# Shaping a minibinder for dihydroorotate dehydrogenase

How do you cover a greasy patch that has charges around its rim? This site on a Rhodobacterales protein annotated as dihydroorotate dehydrogenase sets tryptophan, methionine and proline beside arginine, lysines and aspartates. Nonpolar groups benefit from being buried, while charged groups give up their water reluctantly.

The target sequence: MIIYKILRADEWAYLRDNGKSKGAPIDIEDGYIHFSTAETIVETANKYFKNEDDLMLLAFNDADFGKNLIYEKSRGNQLFPHLYEELNLDDALWIKPLPSKGNSHVFPKDLQ

The starting minibinder, 65 residues long: MKFKSEEDKKDFEKAVKRFIRFSGFFIKTLKKIEEEGKSEKLIKLAKIDGQIAIDSAEIILSFFQ

Predicted structure:
């Protein structure tokens, strides 16, 4: 299944420069990297990234992480992908800008 | 420069900002290739940053008719 990460401009710069990252500040604080699915990514953007520009959207295959990726209950009692290892640039299937428009963001068509 | 709407002005400004940022990343990666030689990682980064900069430039130019 395809899972998604939104990075702020400085977080993307760090990942591209170093090849790997412990994630955003909240990921570091929680001890795992937060991902979203196609079903949750719009709500995540609206809730945590509202009115933010210069965002990047990264896609990953959950199968590439093996046992280090665990789906755990989080907000709304839904299962969310949590990665218990560093984020690696080489694992990204694609990387695209996530432009803001109005109070929302413009996502690629046909997220899987 | 004059725009048909506030939305068009914001779209232009965002495209300019994105172009400047990704051109900077592209230049940085090209300098690394020149210094260290090609690698799969550096080529991948160059393609990502370069294509985003190209796409942003095309948006900018669409406003200059």
């Amino acid at each position: 299944m395809i899972i998604y990460k939104i990075l702020r401009a400085d977080e993307w710069a760090y990942l591209r420069d170093n090849g790997k990252s412990k994630g955003a500040p909240i990921d570091i604080e929680d001890g795992y990297i937060h991902f979203s699915t196609a079903e949750t990514i719009v709500e995540t953007a609206n809730k945590y990234f509202k009115n933010e520009d210069d965002l990047m959207l990264l896609a990953f295959n959950d199968a590439d992480f093996g046992k280090n990726l665990i789906y755990e209950k989080s907000r709304g009692n839904q299962l969310f992908p949590h990665l218990y290892e560093e984020l690696n640039l080489d694992d990204a299937l694609w990387i695209k800008p996530l432009p803001s428009k109005g109070n929302s963001h413009v996502f690629p068509k046909d997220l899987q | 420069m004059k725009f048909k709407s506030e939305e068009d002005k914001k779209d232009f400004e965002k495209a300019v900002k994105r172009f400047i940022r990704f051109s900077g990343f592209f230049i940085k990666t090209l300098k690394k290739i020149e210094e260290e030689g090609k690698s799969e990682k550096l080529i991948k980064l160059a393609k990502i940053d370069g294509q985003i900069a190209i796409d942003s430039a095309e948006i900018i130019l669409s406003f200059f008719q």

Nothing here is measured in a lab: every structure and outcome is a computer prediction. Each round makes substitutions in the binder, starting from the best design so far, called the template.

## The face around target W12 and R16

What do F22Y in the binder's first helix and D49W in its second do? The starting design has no reliable placement on the target, so the old contacts are unknown. The pair underperforms in silico and is dropped. The variant cannot be placed either, leaving no contacts to explain why.

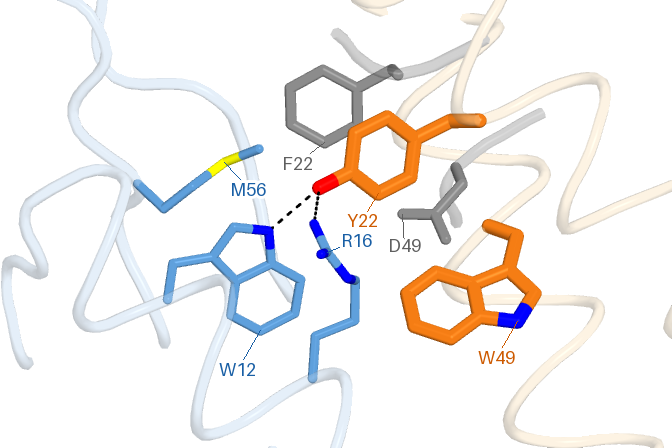
F22Y and D49W near target W12, R16 and M56, with old side chains gray, new ones orange and target residues blue. Each close-up shows one of several predicted models, with close polar atoms joined by dashes; the text follows the consensus of the predictions, so the two can differ.

What about F25Y in the first helix with D55E in the second, again with no known contacts beforehand? Predicted binding is much stronger, and this becomes the template. Y25 rests against target W12 and R16, while E55 finds no lasting partner. Tyrosine's polar-tipped ring plausibly suits those neighbors, though this round cannot separate the two substitutions.

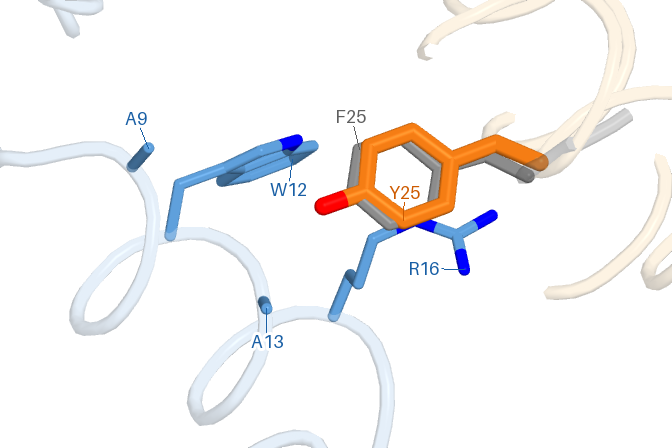
F25Y beside target A9, W12, A13 and R16.

How do K41Y and K44Y fare in the second helix? K41 only grazes target R16, N18 and G19, while K44 hydrogen-bonds to the target backbone at L89 and A92. Predicted binding is weaker, so the lysines stay. The variant has no dependable placement, perhaps because tyrosine cannot reproduce K44's backbone bonding.

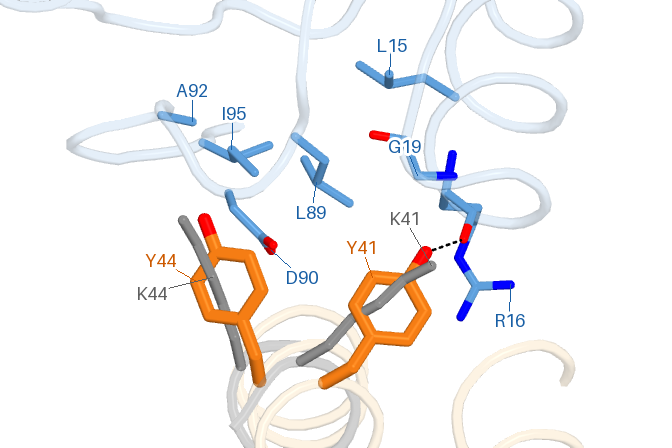
K41Y and K44Y near target R16, G19, L89 and A92.

What follows from F22L and K28R in the first helix? F22 lies against target W12 and M56, and K28 forms a salt bridge with target D17 close to the like-charged target R16. The pair is predicted to strengthen binding greatly, and both carry forward.

L22 now meets target M56 and P97, while R28 remains near target R16 without the salt bridge. Binder I48 gains target L89, and binder R18 gains target D53 and P99, as binder E7 and K14 lose polar contacts. The smaller leucine may let the helices settle differently, but its effect is not isolated.

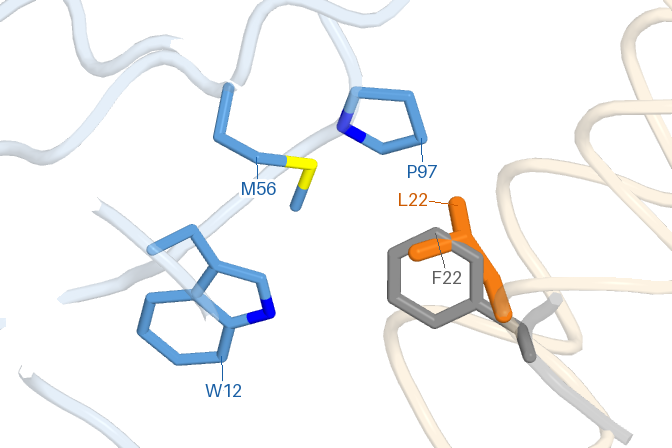
F22L among target W12, M56 and P97.

## The target's strands and neighboring loops

What does R18Q do in the first helix, where arginine pairs with target D53 and leans on target P99? It outperforms the template in silico and is kept. Q18 contacts target D54 and hydrogen-bonds to the backbone of target L55. Binder R21 also reaches target A9, and Y25 gains a backbone hydrogen bond to target R16. The shorter, neutral amide seems to seat the helix better than the charged side chain does.

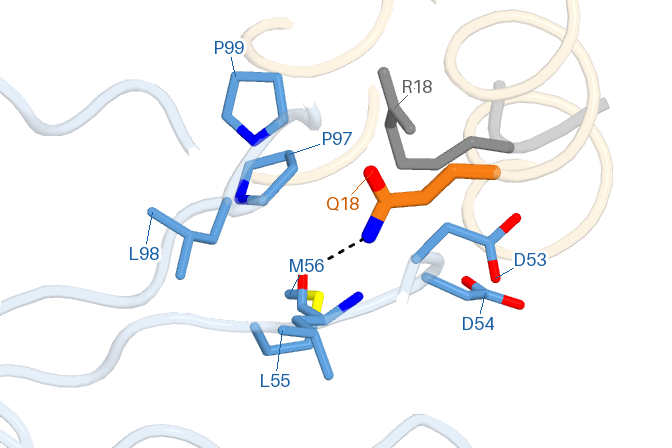
R18Q near target D53, D54, L55 and P99.

How does the design respond to K17H and E55Y? K17, in the first helix, has no consistent target contact, while E55 now lies against target K96 and P97. Predicted binding is about the same, and the template stands. H17 remains unengaged and Y55 touches the same neighbors, so the rings apparently add little. Some contacts of binder R21 and Y25 disappear without evident net cost.

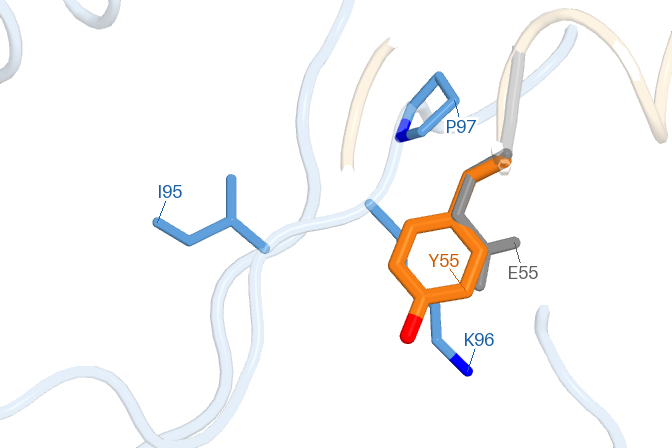
E55Y beside target I95, K96 and P97.

What happens with K14R, at a first-helix lysine that touches target D53? The variant performs about equally in silico and is not adopted. R14 adds a salt bridge to that aspartate and a hydrogen bond to the backbone of target G102. The cost of shedding water may offset these bonds.

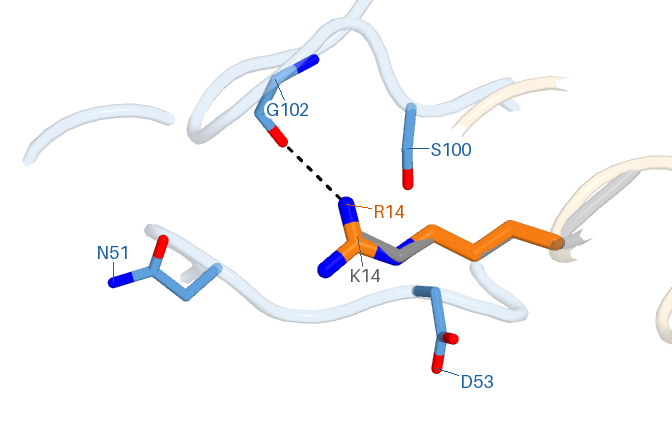
K14R near target N51, D53, S100 and G102.

And E55D, which shortens the side chain lying on target K96 and P97? Predicted binding is essentially unchanged, so E55 stays. D55 forms a salt bridge with the lysine and still touches the proline. Since this restores the starting residue, it suggests that F25Y drives the second round's gain, although the template has changed since then.

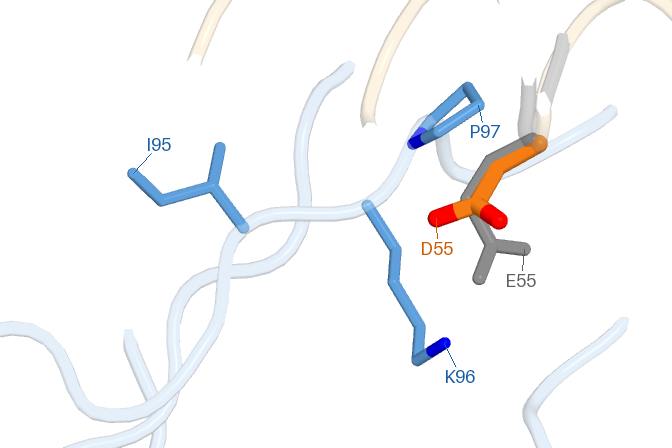
E55D alongside target I95, K96 and P97.

What if K14N removes the positive charge beside target D53? Predicted binding holds about level, and the template is retained. N14 keeps that contact and hydrogen-bonds to target S100, while binder R21 and E55 lose some packing. Charge appears dispensable at position 14.

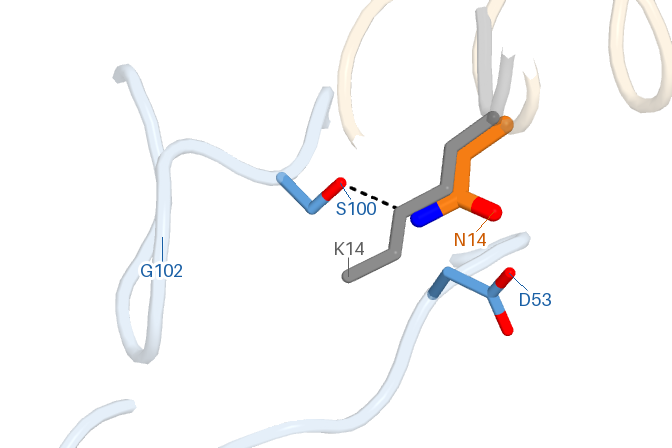
K14N near target D53, S100 and G102.

What comes of D11E with I59K? D11, in the first helix, touches target K101 and bonds to the backbone of target G102, while I59, in the second, covers target P97 and P99. The pair is predicted to weaken binding and is discarded.

E11 keeps the loop contacts and adds a hydrogen bond to target S100, but K59 loses target P97, and binder E7 and R21 lose some packing. Lysine probably covers nonpolar proline rings less well than isoleucine, though D11E may contribute.

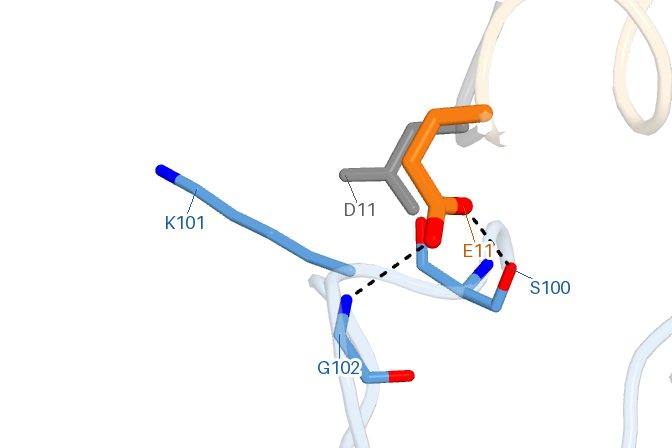
D11E beside target S100, K101 and G102.

What about K14A, trimming the side chain against target D53 to a methyl group? Predicted binding is about the same, and K14 remains. Alanine still touches the aspartate, while binder D11 gains a hydrogen bond to target S100 and binder E55 a salt bridge to target K96. Position 14 seems not to need length either.

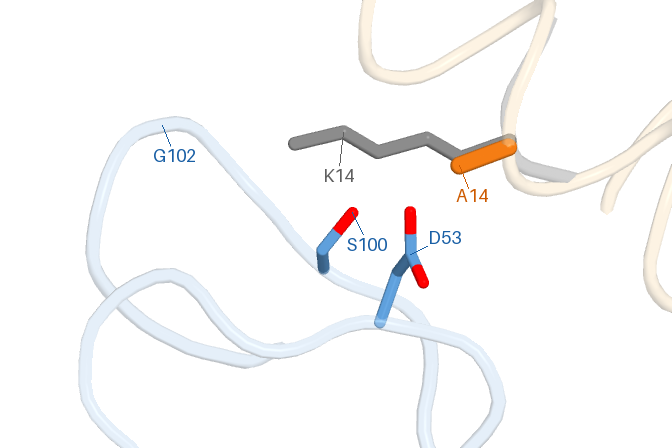
K14A near target D53, S100 and G102.

How do the first-helix substitutions D11H and R21K fare? D11 sits against target K101 and G102, and R21 touches target A9 and forms a salt bridge with target D54. The variant underperforms in silico and is set aside.

H11 retains its loop contacts and adds target S100. K21 preserves the salt bridge but misses target A9, and binder E7 leaves target G102. Histidine may suit the lysine-bearing loop less well than aspartate, or arginine's reach may matter; the contacts do not settle which.

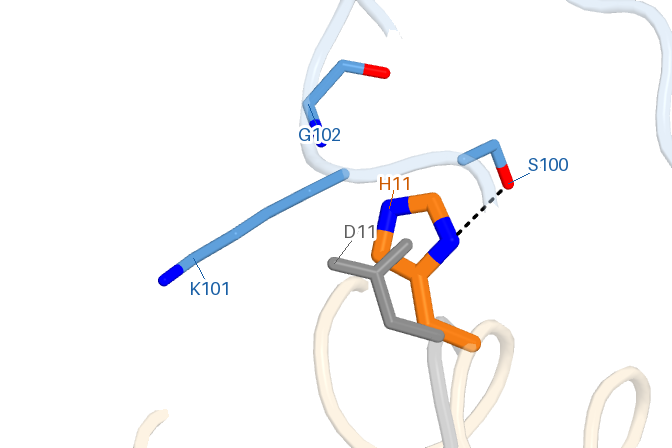
D11H beside target S100, K101 and G102.

## Between the target's loops and its R16 helix

What do K14I and D49A do together? K14 touches target D53, and D49 forms a salt bridge with target R16. Predicted binding is much weaker, and neither is kept. The binder no longer has a reliable position on the target. Because position 14 accepts arginine, asparagine and alanine, removing the D49 charge is the likelier cause, although isoleucine is untested alone.

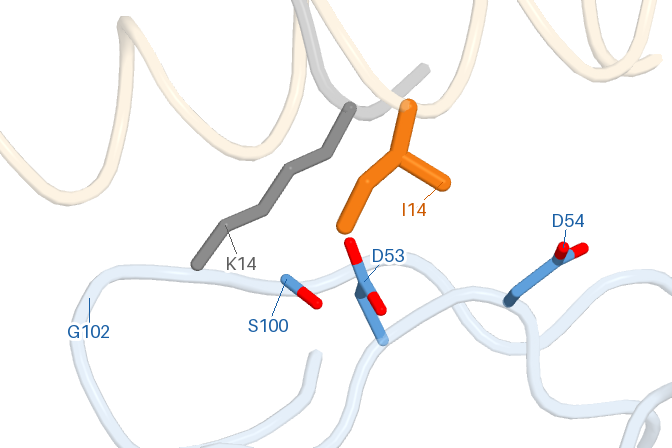
K14I, overlaid on the template's pose, near target D53, D54, S100 and G102.

Where do Q18R and Y25L lead? Q18 engages target D54 and the target L55 backbone, while Y25 lies against target R16 and makes a backbone hydrogen bond to it. The pair is predicted to weaken binding sharply, so the template stands.

R18 returns to target D53 and P99. L25 touches target R16 without the hydrogen bond, and binder L22 loses target P97. Undoing R18Q presumably explains part of the drop, and its size suggests that losing the tyrosine matters too.

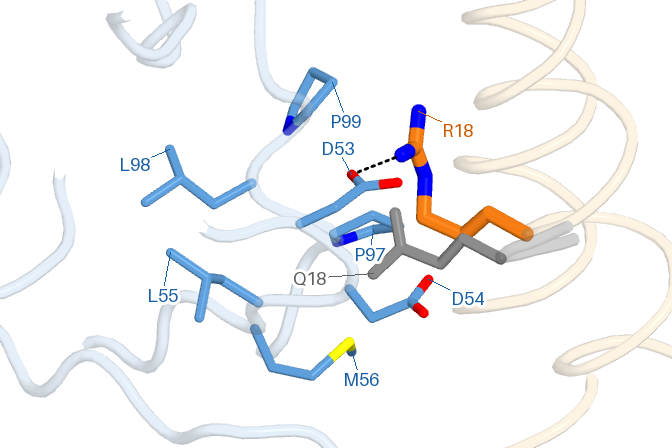
Q18R near target D53, D54, L55 and P99.

What happens when D11E and D49E lengthen two acids? D11 meets target K101 and G102, and D49 pairs with target R16. Predicted binding is weaker, and both aspartates stay. The glutamates keep those partners, but binder Y25 and T29 lose their hydrogen bonds to target R16, and binder I48 loses target W12. Extra length at position 49 may disturb the arginine's surroundings, though D11E has now appeared in two weaker pairs and could share responsibility.

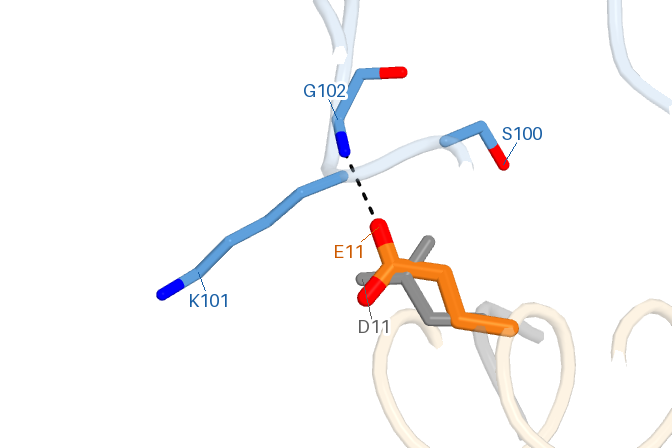
D11E with target S100, K101 and G102.

What is the effect of K14Y with Y25Q, at positions touching target D53 and R16 respectively? The variant underperforms in silico and is not carried forward. Both new residues keep those neighbors, and binder Q18 gains a hydrogen bond to target D54. However, position 25 loses its backbone hydrogen bond, and binder R21 loses packing against target A9 and D54. As with Y25L, the missing tyrosine is a plausible but unisolated cause.

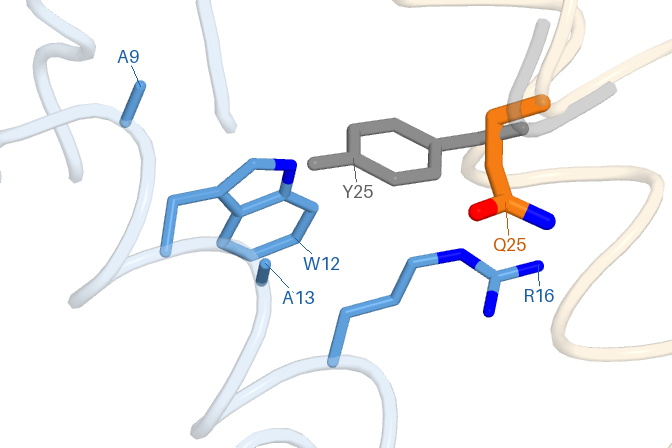
Y25Q beside target A9, W12, A13 and R16.

## The whole interface

The best design comes from the fifth round and carries R18Q, F22L, F25Y, K28R and D55E. Its predicted binding is much stronger than the starting design's, and its interface is modelled with confidence.

Its sequence: MKFKSEEDKKDFEKAVKQFIRLSGYFIRTLKKIEEEGKSEKLIKLAKIDGQIAIESAEIILSFFQ

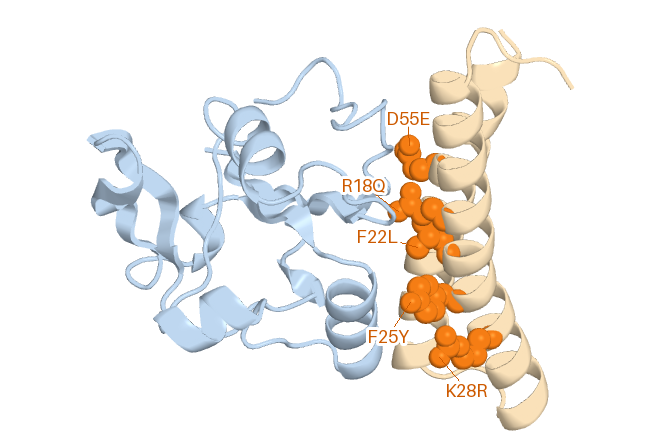
The final complex, with the target pale blue, the binder pale orange and side chains that differ from the start as orange spheres.

The predictions favor a nonpolar center, with binder L22, I48, I52 and I59 covering the target surface formed by W12, M56, L89, I95, P97 and P99. Positions 48 and 52 are never varied, so their role rests on modelled contacts alone.

Around that center, they favor tyrosine at binder position 25 and a short acid at 49 to meet target R16, and glutamine at 18 to reach the target L55 backbone. More tentatively, aspartate at 11 and arginine at 21 suit the target's loops. Binder positions 14 and 55 tolerate varied side chains, and extra salt bridges there bring no clear predicted gain.

The predictions argue against restoring arginine at 18. On the evidence of paired substitutions, they also discourage replacing binder Y25, removing or lengthening the acid at 49, placing lysine at 59, or putting tyrosines at 41 and 44.